# Designing a minibinder for a putative gamma-glutamylcyclotransferase

The target is a putative gamma-glutamylcyclotransferase from a Gammaproteobacteria bacterium.

Target sequence: MYSVFTYGTLQINEIMQSITGKVFEANYGLLENHARYVIKNKVFPGIIPEPGSIVKGVIYHGIDPISLQYLDAFEDDLYERQTLLIFDKLGNELTAEVYIVNNKYRRLLAGKAWDLDTFRRSHLGPYLASCRRFHNSMSREIHGT

Starting binder sequence: GGERVLERLVNLARRAGRITPDVQEAIEDVLTDSLGVSSEEADYHRRLMDEARESPEGLQRALAALDRVIERARQQ

This is the structural model for those sequences.
């Protein structure tokens, strides 16, 4: 079982469920020495290492290997998944899987802060629809149907 | 608790030699939401953190003031 730290659209439980087909225990967390930016021409963000900065997010627990396979396929090669130290609301450290912008795509970062509430208001509905289509397509590939 | 999160944020800023806007926001949230400091005390720390960008002495003052909050929280 894995923990996954999310900082973008996956912080929204409906999006996580639409991609994986499952609901997971979620807690707030902080990732040190990273910063979150808009990705050019995308409604979703990316993070990169940046000393002295932090990223707020949601830690999902009990992620099974099949659900992680859905997430890896959804994030594709735009991100590289890494195991990093996160700390929770109580200050406890834990390791989690984190999707970091792949170095070869760093030029796509706009240098502008990304805002979750703006995404939720403006893009959530169409984005959920695309996530559901992704899940159905991936389910056929994973389960042979 | 909240004092451990505050300590981590202060240590992060100390090692980096700066308080970024994201770190300042997180510190302000911990002070009000987790540690329950008054609005007057929260304003005091905000002003010190604003000054931290102006000089190394400003940074030291801001972080030292937050260390006192951490120490106070641990004695309760």
């Amino acid at each position: 079982m894995y923990s996954v730290f999310t900082y973008g659209t996956l912080q929204i439980n409906e999006i996580m469920q639409s991609i994986t087909g499952k609901v997971f225990e979620a807690n707030y967390g902080l990732l040190e020495n990273h910063a979150r930016y808009v990705i050019k021409n995308k409604v979703f963000p990316g993070i990169i290492p940046e000393p002295g900065s932090i990223v707020k997010g949601v830690i999902y627990h009990g992620i099974d290997p099949i659900s992680l396979q859905y997430l890896d396929a959804f994030e594709d090669d735009l991100y590289e998944r890494q195991t990093l130290l996160i700390f929770d609301k109580l200050g406890n450290e834990l390791t989690a899987e984190v999707y970091i912008v792949n170095n070869k795509y760093r030029r796509l970062l706009a240098g502008k802060a990304w805002d979750l509430d703006t995404f939720r208001r403006s893009h959530l509905g169409p984005y959920l629809a695309s996530c559901r289509r992704f899940h159905n397509s991936m389910s056929r590939e994973i389960h042979g149907t | 608790g909240g004092e451990r999160v505050l300590e981590r944020l202060v240590n992060l800023a100390r090692r980096a030699g700066r308080i970024t806007p994201d770190v300042q926001e997180a510190i302000e949230d911990v002070l009000t939401d987790s540690l329950g400091v008054s609005s007057e005390e929260a304003d005091y720390h905000r002003r010190l953190m604003d000054e931290a960008r102006e000089s190394p002495e400003g940074l030291q003052r801001a972080l030292a003031a937050l260390d006192r909050v951490i120490e106070r929280a641990r004695q309760q």

All structures and changes in binding described here come from computation, and none has been measured.

## The first two helices

What follows from the mutation R to H at position 4? In the starting binder, our initial reference, this first-helix arginine lies against target G91 and hydrogen-bonds to its backbone and to target N92.

Prediction: The mutation is expected to hurt. H4 only grazes target L90 and G91, and the hydrogen bonds are gone. Histidine, shorter and mostly uncharged, is probably a poor substitute for arginine's long, charged arm.

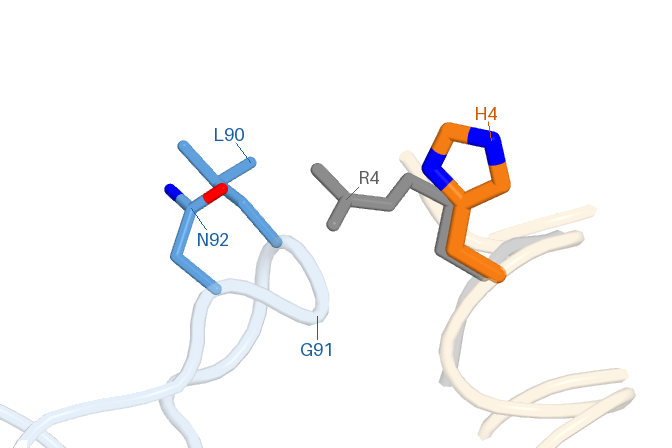
R to H at position 4 near target L90, G91 and N92, with the old side chain in gray, the new one in orange and target residues in blue. Each close-up shows one of several predicted models, with close polar atoms joined by dashes; the text goes by what most predictions agree on, which may be fewer bonds.

What about D to S at position 22? This aspartate in the binder's second helix rests against target I54.

Prediction: Serine is predicted to boost binding, and this candidate becomes the reference. S22 keeps the contact and adds a hydrogen bond to the I54 backbone. Binder T20 also settles against target G52 and S53, and binder R4 bonds to the target's L90 backbone. A small hydroxyl group likely suits this spot better than a charge beside a hydrophobic side chain.

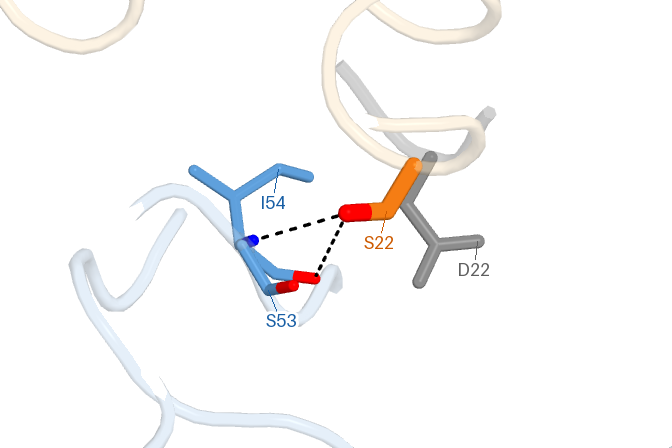
D to S at position 22, with target S53 and I54.

How does the binder fare with R to V at position 4, R to Y at position 8 and L to M at position 9? R4 holds the target's L90–N92 stretch, R8 forms salt bridges with target E32 and E93 and leans on F87, and L9 brushes target I54.

Prediction: Together they are predicted to diminish binding sharply. V4 loses hold of the target, Y8 makes only a hydrogen bond to E32, and M9 rests on I54. Binder T20 gains a bond to target S53, but the second helix loses several contacts. Removing both arginines is a plausible cause, though no single mutation is isolated.

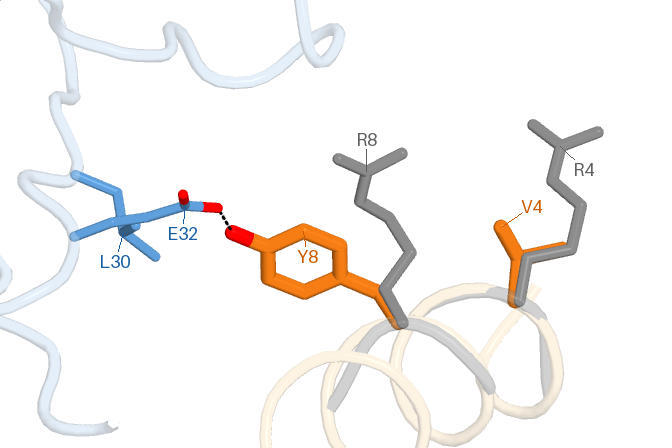
R to Y at position 8 and R to V at position 4 near target L30 and E32, with the old binder laid onto the new pose.

Next, what comes of L to N at position 9, L to S at position 12 and E to L at position 25? Binder L9 lightly touches target I54, L12 sits against target E32 and G52, and E25 pairs with target K56.

Prediction: This set is expected to hurt badly. The candidate cannot be placed reliably on the target, so its contacts are unknown. Losing two hydrophobic side chains and a salt bridge at once may leave too little to anchor it.

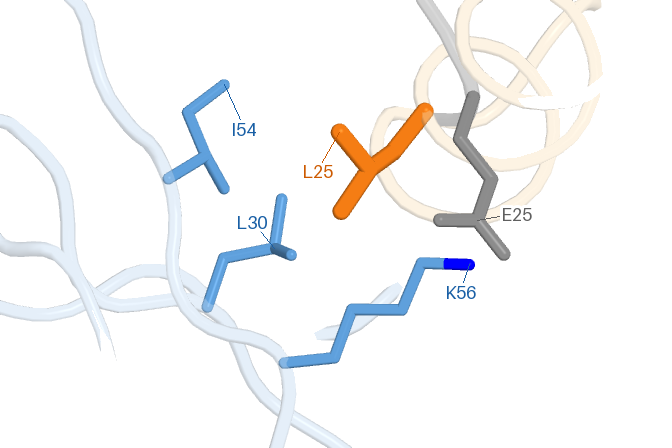
E to L at position 25, with target L30, I54 and K56.

## The third helix and the rim of the interface

Does S to P at position 39 matter? This serine in the binder's third helix has no lasting contact with the target.

Prediction: Proline is predicted to be harmless, but brings no gain, so the reference stays. P39 also remains clear of the target, which probably explains the tolerance.

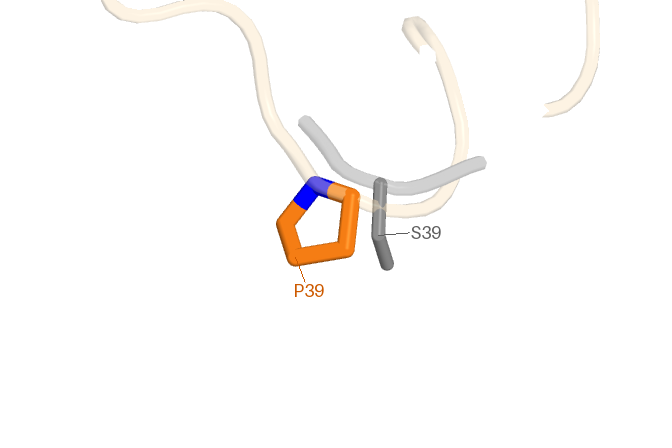
S to P at position 39, with no target residue near enough to draw.

What is the effect of R to E at position 18, T to S at position 20 and V to T at position 30? In the binder's loop, R18 hydrogen-bonds to the backbone of target P51, while T20 bonds to that of G52 and touches G52 and S53. Binder V30 makes no stable contact.

Prediction: The trio is predicted to leave binding about level and is not kept. S20 retains the G52 bond, E18 and T30 do not engage the target, and binder A26 slips off target I54. The bond from R18 appears dispensable in this setting.

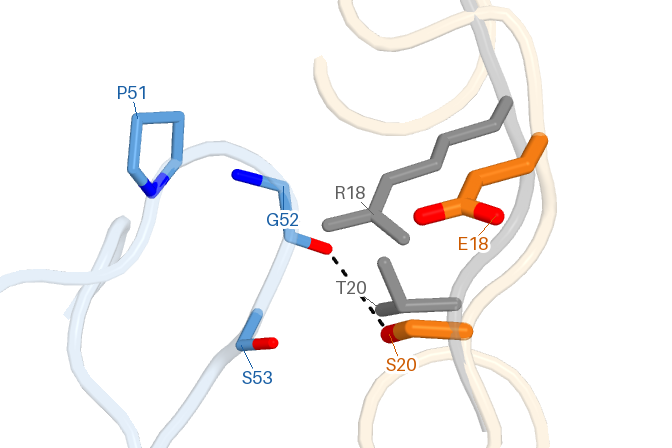
T to S at position 20 and R to E at position 18, with target P51, G52 and S53.

## Along the target's F87–E93 segment

Where do V to I at position 5, R to Y at position 8 and R to S at position 18 lead? Binder V5 skims target L30 and F87–G91, R8 pairs with target E32 and E93, and R18 reaches the backbone of target P51.

Prediction: The combination is predicted to be very harmful, and no dependable binding arrangement emerges. Tyrosine cannot replace R8's salt bridges, which may contribute, but the other mutations could share the blame.

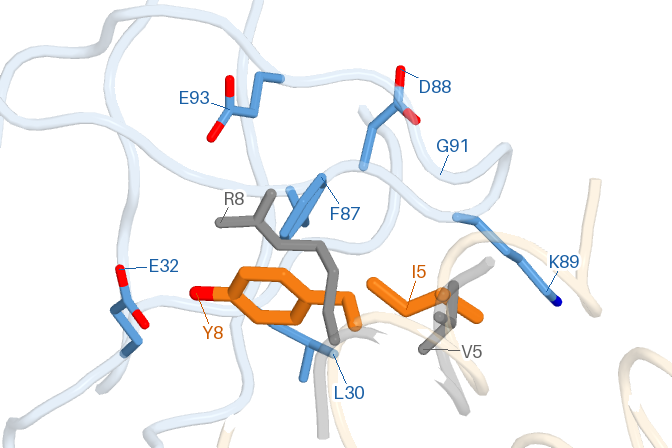
V to I at position 5 and R to Y at position 8, with target residues including E32, F87, G91 and E93.

What if the mutations are R to V at position 4, R to L at position 8 and S to A at position 22? The binder's arginines engage target L90–N92, E32, F87 and E93, and its serine bonds to the backbone of target I54.

Prediction: A large drop in binding is predicted. L8 still touches F87 and A22 still touches I54, but V4 makes only glancing contact, and all three lose their polar interactions. Binder V5 gains contact with target L90, while binder L12 leaves E32 and T20 leaves G52. Hydrophobic contact seems unable to replace the lost bonds.

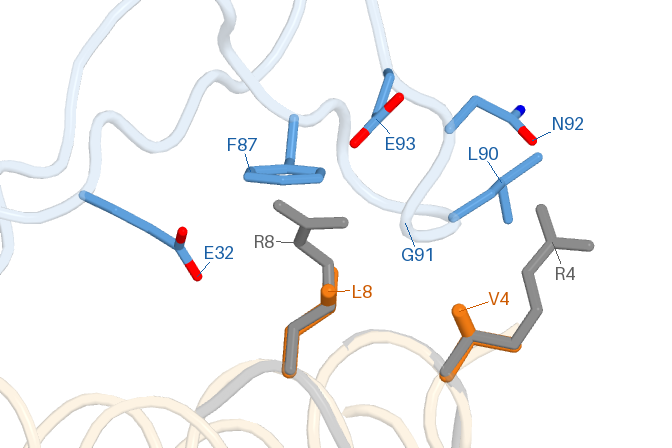
R to L at position 8 and R to V at position 4, with target E32, F87 and L90–E93.

How about G to Q at position 1, R to L at position 4 and E to N at position 25? Binder G1 hovers by target K89–G91, R4 hydrogen-bonds to target L90 and N92, and E25 forms a salt bridge with target K56.

Prediction: These are expected to hurt. Q1 makes a backbone-to-backbone hydrogen bond with L90, but L4 only brushes L90 and G91, and N25 scarcely reaches K56. The loss of two charged contacts probably outweighs the added bond.

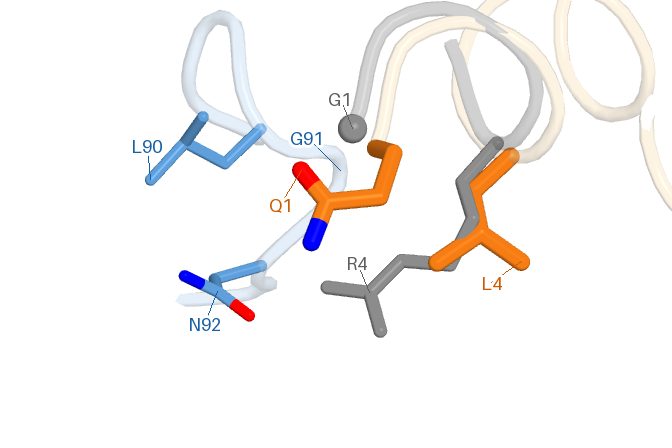
R to L at position 4 and G to Q at position 1, with target L90, G91 and N92.

What does V to I at position 5 do alone? The binder's valine sits in light contact with target L30 and F87–G91.

Prediction: Isoleucine is predicted to diminish binding. I5 presses against G91, so the contacts offer no obvious explanation. Its extra carbon may crowd a closely bounded space.

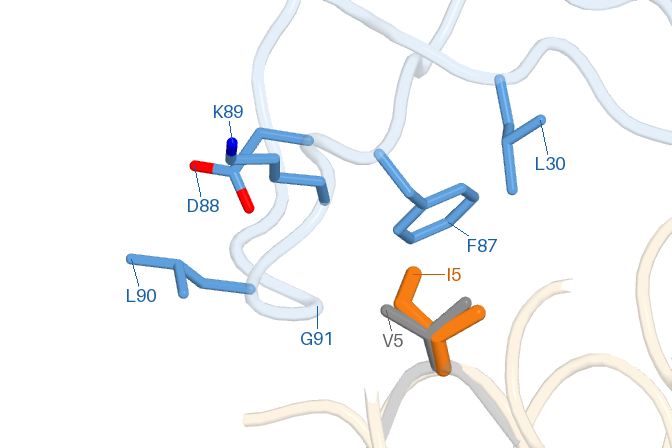
V to I at position 5, with target L30 and F87–G91.

And R to K at position 4? The binder's arginine lies along target G91 and hydrogen-bonds to N92 and the L90 backbone.

Prediction: Lysine is predicted to be harmless, without displacing the reference. K4 stays against G91 but makes neither hydrogen bond. Set beside the histidine result, this suggests that length and positive charge matter more here than those particular bonds.

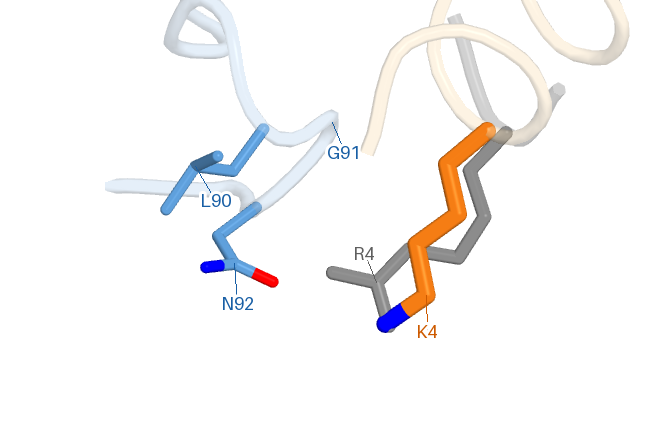
R to K at position 4, with target L90, G91 and N92.

## Around the target's G52, I54 and K56

What happens with V to Q at position 23? This valine in the binder's second helix nestles against target S53 and I54.

Prediction: Glutamine is expected to hurt severely. Q23 touches G52 and I54 and bonds to the G52 backbone, and binder E25 moves against target K56. However, binder T20 loses its hold on G52 and binder A26 leaves I54. The longer, polar side chain seems to gain its bond by displacing its neighbors.

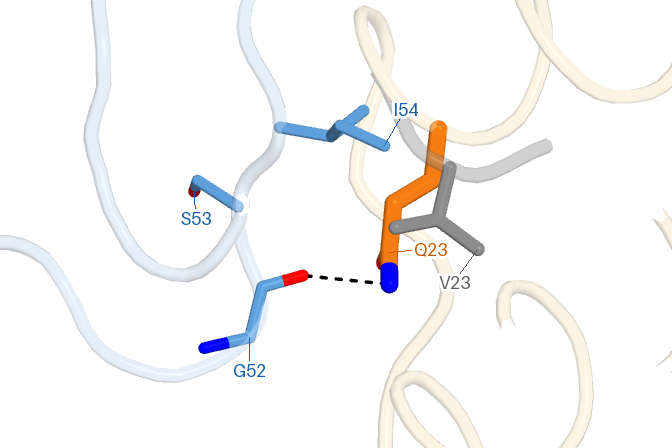
V to Q at position 23, with target G52, S53 and I54.

What results from L to R at position 12, T to M at position 20 and A to Y at position 26? Binder L12 contacts target E32 and G52, T20 holds target G52 and S53, and A26 touches target I54.

Prediction: The set is predicted to diminish binding greatly, leaving the binder's placement uncertain. All three replacements are larger, so crowding is a reasonable guess, though it cannot be pinned on any one.

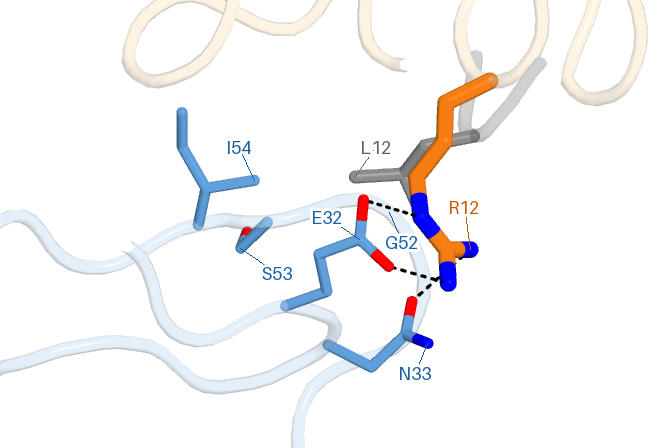
L to R at position 12, with target E32, N33 and G52–I54.

How do L to R at position 12, R to M at position 18 and E to P at position 25 work together? The original binder residues meet target E32 and G52, the P51 backbone, and K56, respectively.

Prediction: They are predicted to be very harmful, and the computed complex is too uncertain to interpret. Arginine may fit poorly in leucine's place, while proline removes a salt bridge and could distort the second helix.

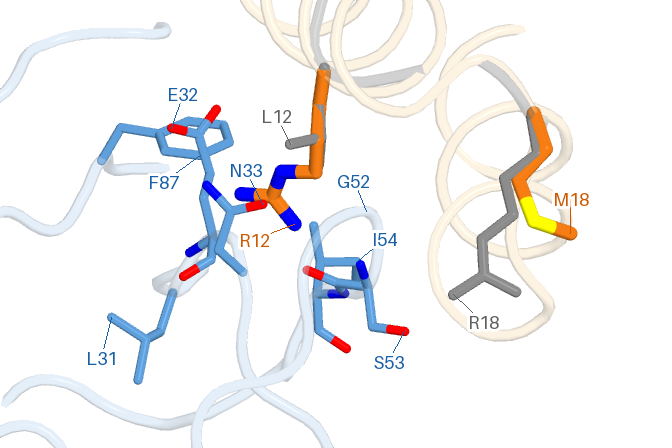
L to R at position 12 and R to M at position 18 near target E32, G52, I54 and F87, with the candidate laid onto the earlier design's pose.

What about T to S at position 20, A to V at position 26 and G to K at position 36? Binder T20 bonds to the backbone of target G52 and touches S53, A26 touches target I54, and G36 lies in a loop with no steady partner on the target.

Prediction: This candidate is predicted to boost binding substantially and becomes the reference. V26 reaches target L30, I54 and K56, and binder L12 gains contact with I54. S20 keeps the G52 bond, while K36 does not engage the target. Valine filling out a hydrophobic patch is the likeliest explanation, although it is not tested alone.

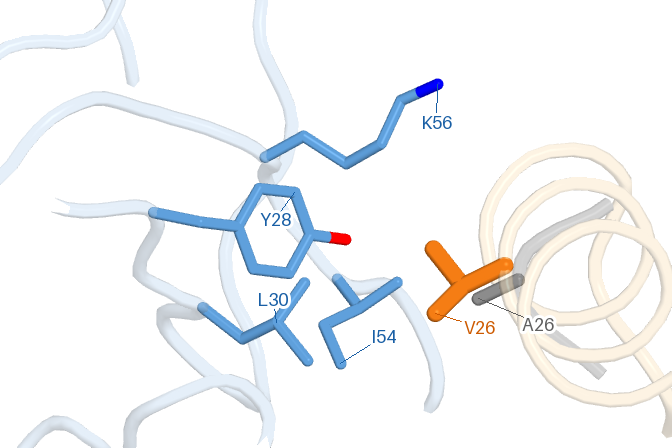
A to V at position 26, with target Y28, L30, I54 and K56.

What does L to Q at position 12 bring? The binder's leucine now rests against target E32, G52 and I54.

Prediction: The mutation is expected to hurt. Q12 keeps E32 and hydrogen-bonds to the backbone of target S53, but gives up G52 and I54. Nonpolar contact appears to be worth more here than the new bond.

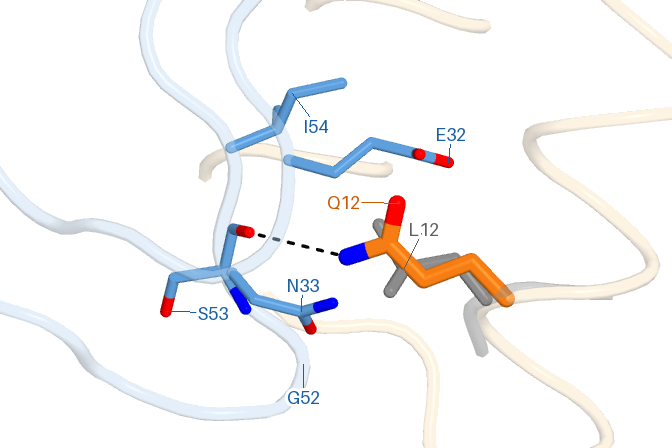
L to Q at position 12, with target E32, N33 and G52–I54.

## The ends of the interface

Do G to S at position 1, N to D at position 11 and Q to E at position 60 make a difference? Binder G1 shares a backbone hydrogen bond with target L90, while N11 and Q60 make no persistent target contact.

Prediction: Together they are predicted to be harmless, and the reference is unchanged. S1 keeps the bond, presumably because it needs no particular side chain, and D11 and E60 stay off the target.

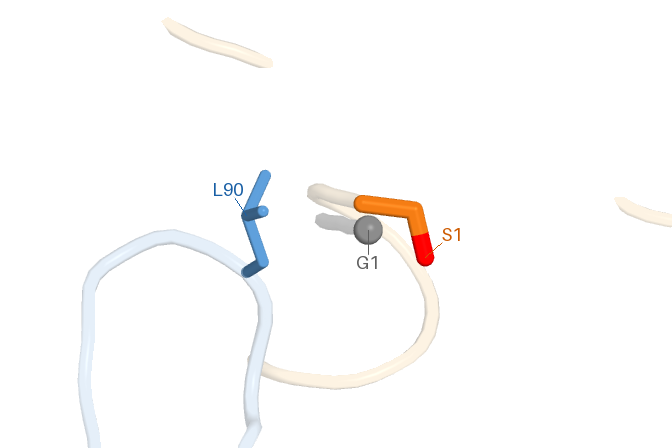
G to S at position 1, with target L90.

What is the outcome of E to D at position 25? The binder's glutamate forms a salt bridge with target K56.

Prediction: Aspartate is expected neither to help nor to hurt, and is not adopted. D25 preserves the salt bridge, although binder R4 loses its bond to the target's L90 backbone. Either acidic side chain seems able to reach K56.

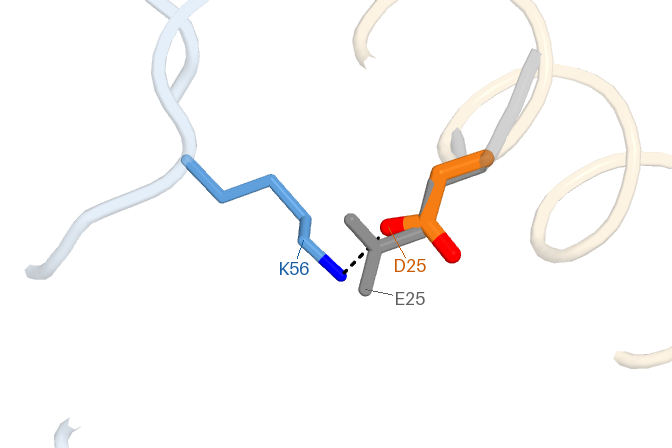
E to D at position 25, with target K56.

## The whole interface

The best design carries D to S at position 22, T to S at position 20, A to V at position 26 and G to K at position 36. It is predicted to bind much better than the starting binder, with a confidently modelled interface.

Final binder sequence: GGERVLERLVNLARRAGRISPSVQEVIEDVLTDSLKVSSEEADYHRRLMDEARESPEGLQRALAALDRVIERARQQ

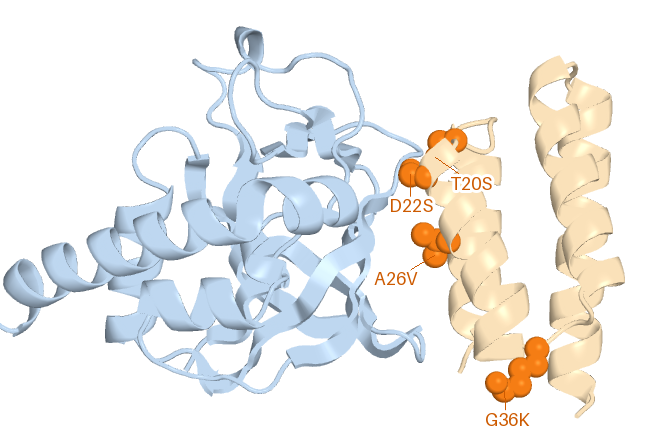
The final complex, with the target in pale blue, the binder in pale orange and side chains that differ from the start as orange spheres.

The predictions favor a closely fitted hydrophobic center around target I54, made by binder L12, V23 and V26, with V26 also reaching target L30 and K56. Beside it, they favor small hydroxyl side chains at binder positions 20 and 22 that bond to the backbone of target G52 and I54.

Around that center, the predictions favor complementary charges. Binder R8 pairs with target E32 and E93, and every candidate lacking it fares much worse, though each has other mutations too. Position 4 suits arginine or lysine against target G91, with valine preferred over isoleucine at position 5. Position 25 suits glutamate or aspartate facing target K56, which binder D29 also pairs with. Binder positions 1, 11, 18, 30, 39 and 60 tolerate at least some change.

The predictions argue against replacing the arginines at positions 4 and 8 with uncharged residues, returning to aspartate at position 22, or putting glutamine at position 12 or 23, where a new hydrogen bond comes at the cost of close packing.